A glutamate at the end of a short helix sits in the middle of this site on a Streptomyces carboxymuconolactone decarboxylase family protein. The binder was an antibody Fv, with each chain numbered sequentially here. All structures and binding changes were computed, and none was confirmed by measurement.

Target: MRLPYPRPEDHPEPLKEVPPLNLFRAFGNAPAYTGGLIDLGLVGLGKLVLTPRQRELLILDTATSTGSAYVTQAHVPFGQAVGITGEQASFIRQREPLPGPFLPEEAALLAVGRELLQSATCTGEAIQRAHLLCGARAVTETLILVGYYRLVCGFANALDVEPDGKSTHMLPYAS

Starting design: VH: EVQLVQSGAEVKKPGASVKVSCKASGYTFTDSAIHWVRQAPGQGLEWMGRINANNGGTNYAQKFQGRVTMTRDTSISTAYMELSRLRSDDTAVYYCARGWGKYWGQGTLVTVSS VL: QSVLTQPPSVSEAPRQRVTISCSGSSSDIGSYILHWYQQLPGKAPKLLIYYGDERPAGVSDRFSGSKSGTSASLAISGLQSEDEADYYCAAYNWIIRTSVFGGGTKLTVL

That glutamate, target Glu17, began with hydrogen bonds to heavy His35 and light Tyr92 and a salt bridge to heavy Arg50. Beside it, the light chain covered the target's nonpolar loop of Val18, Pro19 and Pro20. Each variant was built from and compared with the best design so far, called the reference.

The first variant combined light I29F and G30E. Ile29 had no consistent target contact, and Gly30 grazed target Leu171. As a result of these swaps, predicted affinity decreased. The complex could not be placed reliably, so no contacts explained the loss.

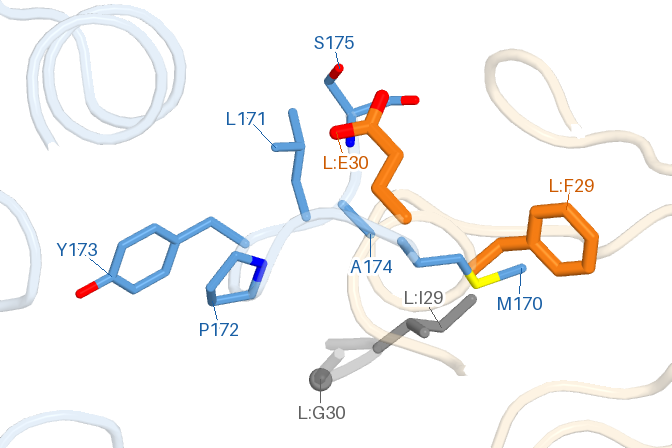
Light I29F and G30E overlaid on the earlier pose near target Met170 through Ser175, with old side chains gray, new ones orange and target residues blue. Dashes in these pictures mark polar contacts in a single prediction; only those that persist from model to model count as bonds in the text.

Light I29L changed only the isoleucine, which made no lasting contact with the target. Here the swap kept predicted binding about steady, and the reference stayed. Leucine also stood clear of the interface, and its similar size and chemistry probably disturbed little.

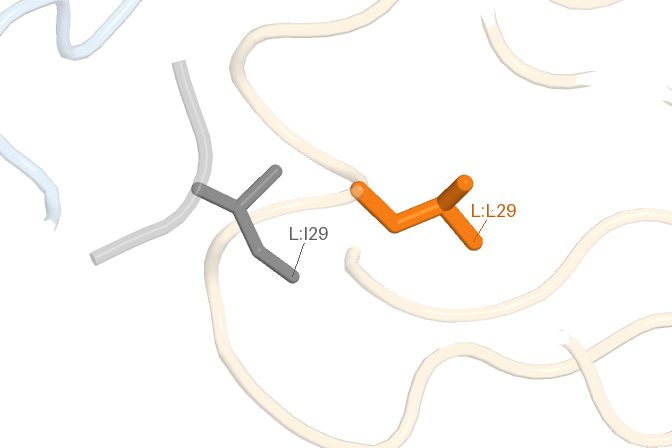
Light I29L, with the old binder overlaid on the new pose and no target residue near enough to draw.

Next came heavy T30S with light R97P. Thr30 brushed target Glu13, while Arg97 formed a salt bridge with target Asp39. Predicted affinity for this pair was severely compromised, and no dependable pose emerged. Proline cannot form that bridge and restricts the backbone, making it the likelier cause, though the swaps were not separated.

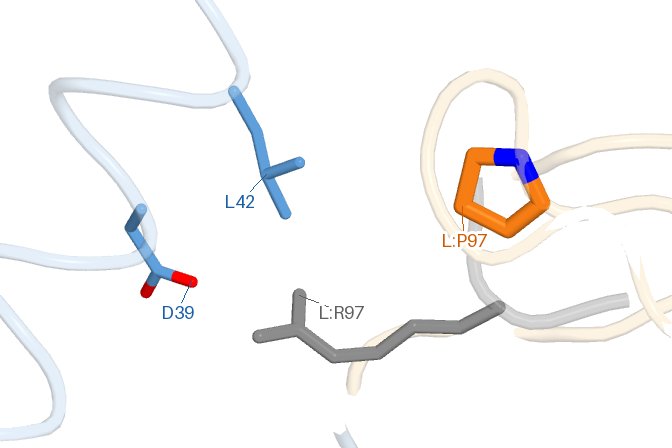
Light R97P beside target Asp39 and Leu42.

Heavy G99K was paired with light W94R. Gly99 just reached target Glu17, whereas Trp94 lay against target Val18, Pro19, Phe24 and Leu42. When these swaps were introduced, the modelled complex was far weaker, and its geometry was uncertain. A charged arginine plausibly suited that greasy patch poorly, but the long lysine may also have contributed.

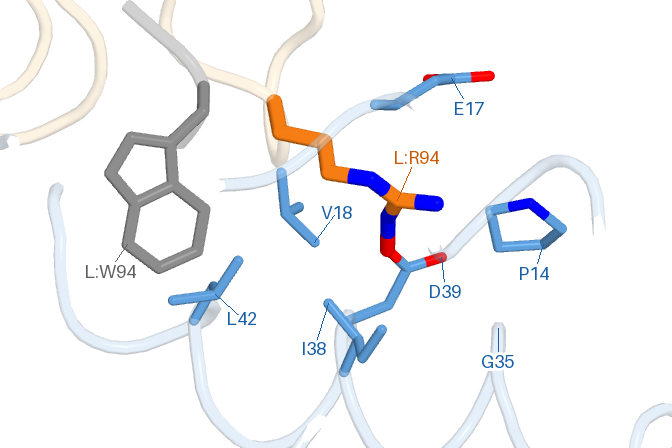
Light W94R among target residues including Val18, Ile38 and Leu42.

Heavy H35N replaced the histidine that hydrogen-bonded to target Glu17. As a result, computed affinity decreased. There was no trustworthy pose to inspect, but asparagine, although a hydrogen-bond donor, may have been too short to reach the carboxylate.

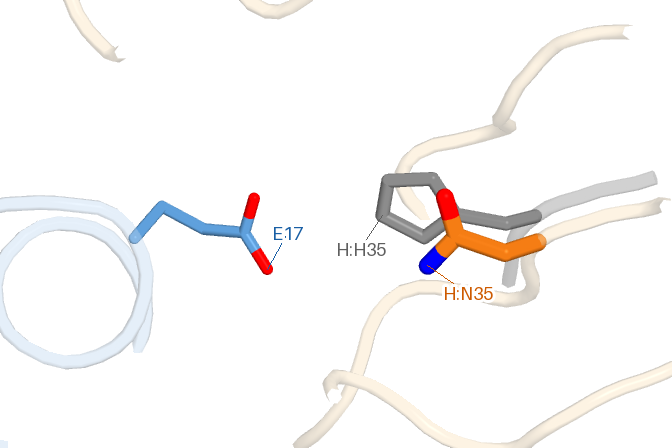
Heavy H35N beside target Glu17.

Heavy W100R, in CDR-H3, removed a tryptophan resting against target Lys16 and Glu17. Here the swap raised predicted binding, and the variant became the reference. Arginine still lay along Lys16 and added a hydrogen bond to its backbone. The pose shifted: heavy Arg98 gained a salt bridge with target Glu13, while heavy Asp31 lost its backbone hydrogen bond to target Lys16 and light Ile95 left target Leu42. A flexible, positive side chain probably suited this glutamate-rich helix, though the gain may have come partly from the repositioning.

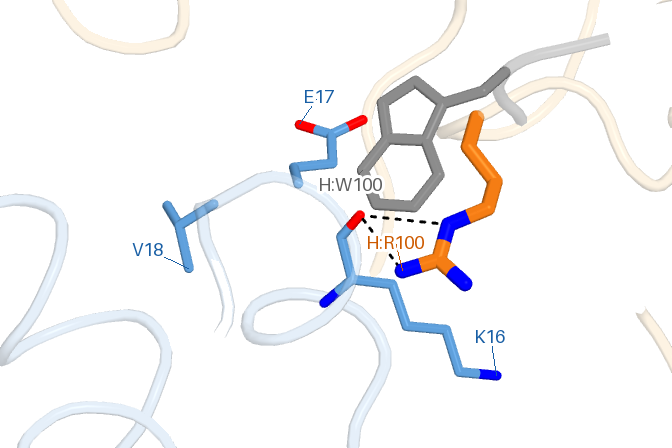
Heavy W100R with target Lys16, Glu17 and Val18.

Heavy G99T and G101P flanked the new arginine. Gly99 had only skimmed target Glu17, and Gly101 had no regular partner on the target. Predicted affinity improved, and both swaps were carried forward. Thr99 hydrogen-bonded to target Glu13 and nestled against it and Lys16. Light Lys67 gained a hydrogen bond to target His169, and light Arg97 a salt bridge to target Glu17. Pro101 made no persistent contact but may have stiffened the loop, so the credit could belong to either swap or both.

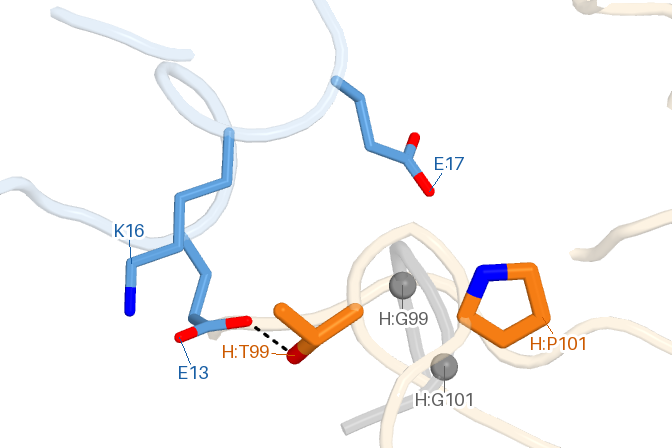
Heavy G99T and G101P with target Glu13, Lys16 and Glu17.

Heavy T99L then exchanged that threonine, which touched target Glu13 and Lys16, for a larger, nonpolar residue. With leucine introduced, the predicted complex was weaker. Leu99 kept the Lys16 contact but had no hydroxyl for Glu13. Target Glu17 also lost its hydrogen bond to heavy His35, its packing with light Tyr92 and its bridge to light Arg97. A small polar residue seemed to fit this network better, and threonine stayed.

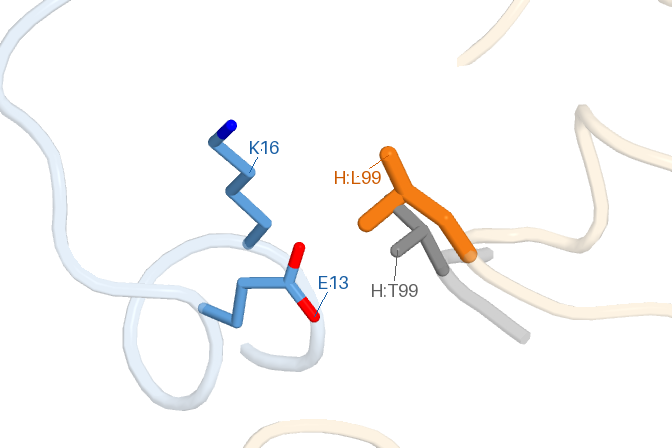
Heavy T99L beside target Glu13 and Lys16.

Heavy D31T came with light Y51H. Asp31 sat at the fringe of target Glu13 and Pro14, while Tyr51 hydrogen-bonded to the backbone of target Val18 and leaned on Pro20. Here the swaps lowered predicted binding. Thr31 remained peripheral, and His51 only grazed target Lys16, Val18 and Pro20. Heavy Arg100, light Lys67 and light Arg97 lost their polar links to target Lys16, His169 and Glu17, respectively. Histidine's shorter reach was a plausible cause, though it was not tested alone.

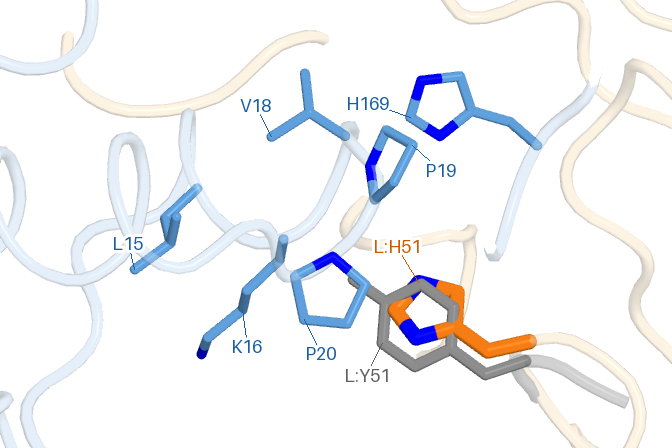
Light Y51H near target Lys16, Val18, Pro19 and Pro20.

Heavy R50Y and light N93M followed. Arg50 formed a salt bridge with target Glu17, and Asn93 had no stable target contact. Expected affinity was badly compromised. Neither new residue engaged the target consistently, and hydrogen bonds vanished between heavy Ser32 and target Glu13, heavy His35 and target Glu17, and light Lys67 and target His169. A new backbone hydrogen bond between heavy Arg100 and target Glu17 apparently could not compensate. Removing the positive charge beside Glu17 was the likeliest explanation, although methionine could have played a part.

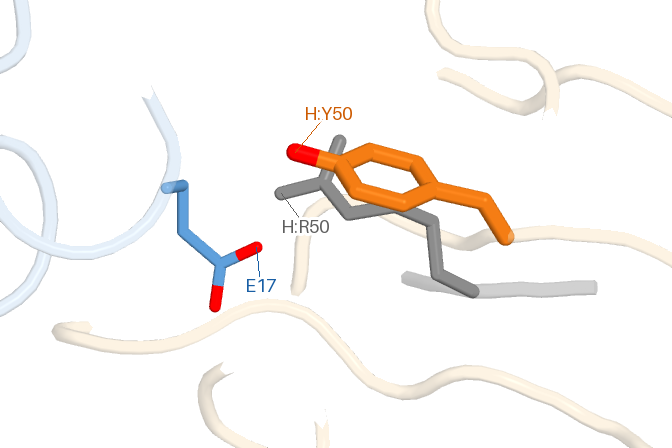
Heavy R50Y beside target Glu17.

Light Y51I, on its own, replaced the tyrosine that met target Pro20 and the Val18 backbone. When isoleucine was introduced, the modelled complex was far weaker. It still rested on Pro20, but the hydrogen bond was gone. Nonpolar contact alone appeared insufficient here, pointing to the value of tyrosine's hydroxyl and the ring that positions it.

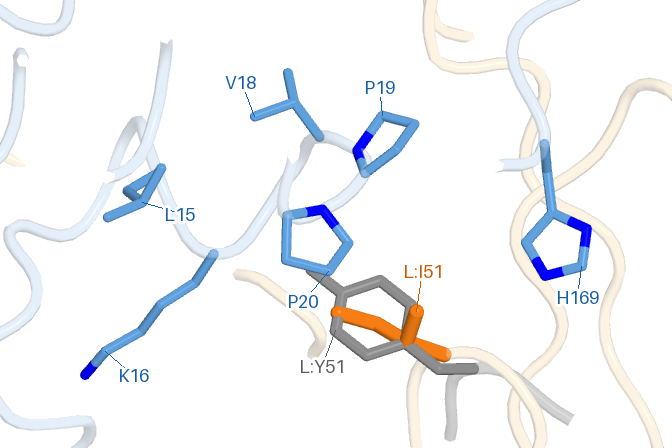
Light Y51I near target Lys16, Val18, Pro19 and Pro20.

Light G30H and N93W put larger residues at the edge of the site. Gly30 lightly touched target Thr168 in this reference, and Asn93 held no lasting contact. After these swaps, predicted affinity roughly held, and neither was kept. Neither ring found a steady partner on the target, which probably explained the small effect.

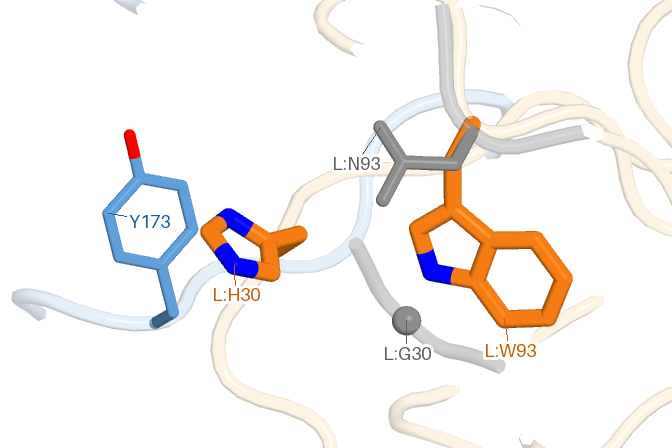
Light G30H and N93W near target Tyr173, with the old binder overlaid on the new pose.

Light Y32K and I33L altered neighbors in CDR-L1. Tyr32 brushed target His169, and Ile33 sat against target Val18 and Pro19. Here the pair raised predicted binding and became the reference. Lys32 remained marginal, while Leu33 kept the old contacts and extended to target Glu17 and His169. Light Tyr51 gained a hydrogen bond to the target Lys16 backbone as heavy Arg100 lost its own. Leucine's different branching may have filled the space better, but its effect was not separated from lysine's.

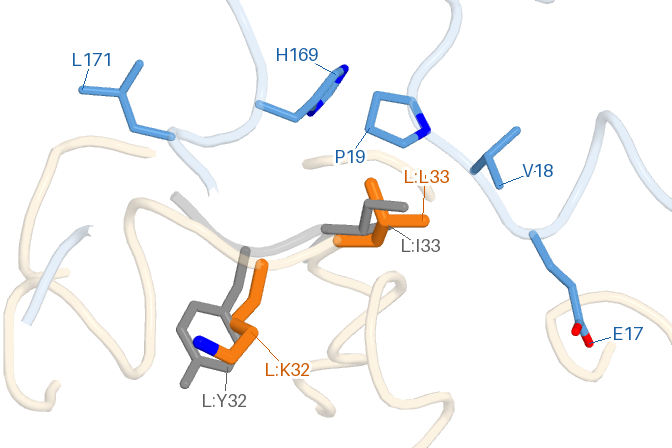
Light Y32K and I33L with target Glu17, Val18, Pro19, His169 and Leu171.

Light I29L was then combined with light G30E. Ile29 still lacked a steady contact, and Gly30 now skimmed target His169. Predicted affinity was essentially unaltered, so the reference stood. Neither new residue settled against the target, and light Tyr51 lost its bond to the target Lys16 backbone at little apparent cost. This tolerance of glutamate hinted that phenylalanine had caused the first variant's loss, although the surrounding design had since changed.

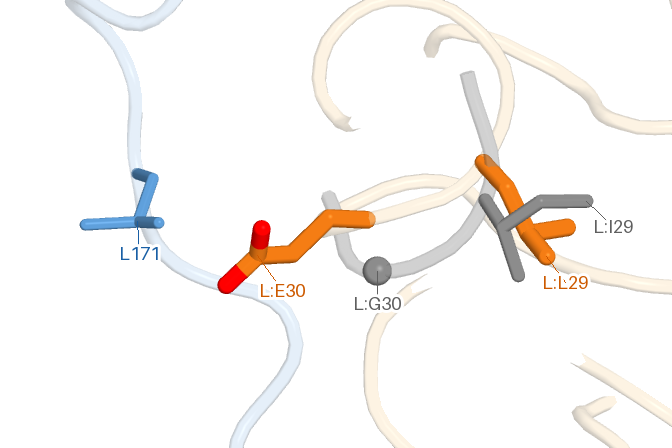
Light I29L and G30E near target Leu171.

The best design carried heavy G99T, W100R and G101P with light Y32K and I33L, and it was predicted to bind far better than the start, with a confidently modelled interface.

Final design: VH: EVQLVQSGAEVKKPGASVKVSCKASGYTFTDSAIHWVRQAPGQGLEWMGRINANNGGTNYAQKFQGRVTMTRDTSISTAYMELSRLRSDDTAVYYCARTRPKYWGQGTLVTVSS VL: QSVLTQPPSVSEAPRQRVTISCSGSSSDIGSKLLHWYQQLPGKAPKLLIYYGDERPAGVSDRFSGSKSGTSASLAISGLQSEDEADYYCAAYNWIIRTSVFGGGTKLTVL

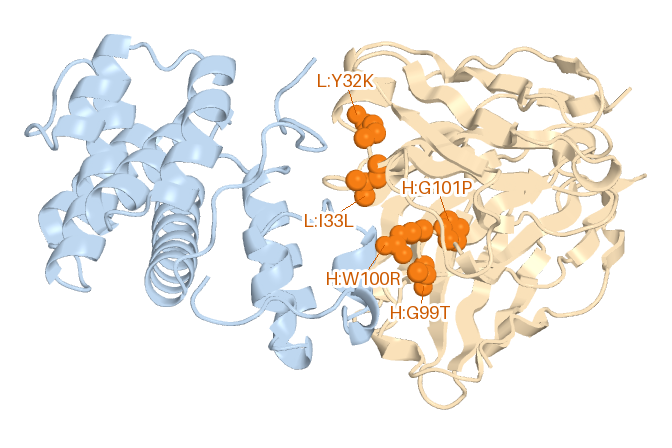
The whole final complex, with the target pale blue, the binder pale orange and side chains that differ from the start as orange spheres.

The predictions favored positive charges and hydrogen-bond donors around the target's acidic helix. Heavy His35 and Arg50 with light Tyr92 and Arg97 surrounded target Glu17, and Arg97 also bridged to target Asp39. Heavy Ser32, Arg98 and the small, polar Thr99 served target Glu13, while arginine outperformed tryptophan at heavy 100, beside target Lys16.

On the nonpolar side, they favored tyrosine at light 51 to bond with the target's loop backbone, leucine at light 33 (tested with light Lys32) against target Val18 and Pro19, and tryptophan at light 94 over the patch extending to target Phe24 and Leu42. Swaps at light 29, 30 and 93 offered no predicted gain. The clearest things to avoid were shortening heavy His35 and replacing heavy Thr99 or light Tyr51 with purely nonpolar residues. Paired swaps also argued against removing the charge of heavy Arg50 or light Arg97, or putting a charge at light 94.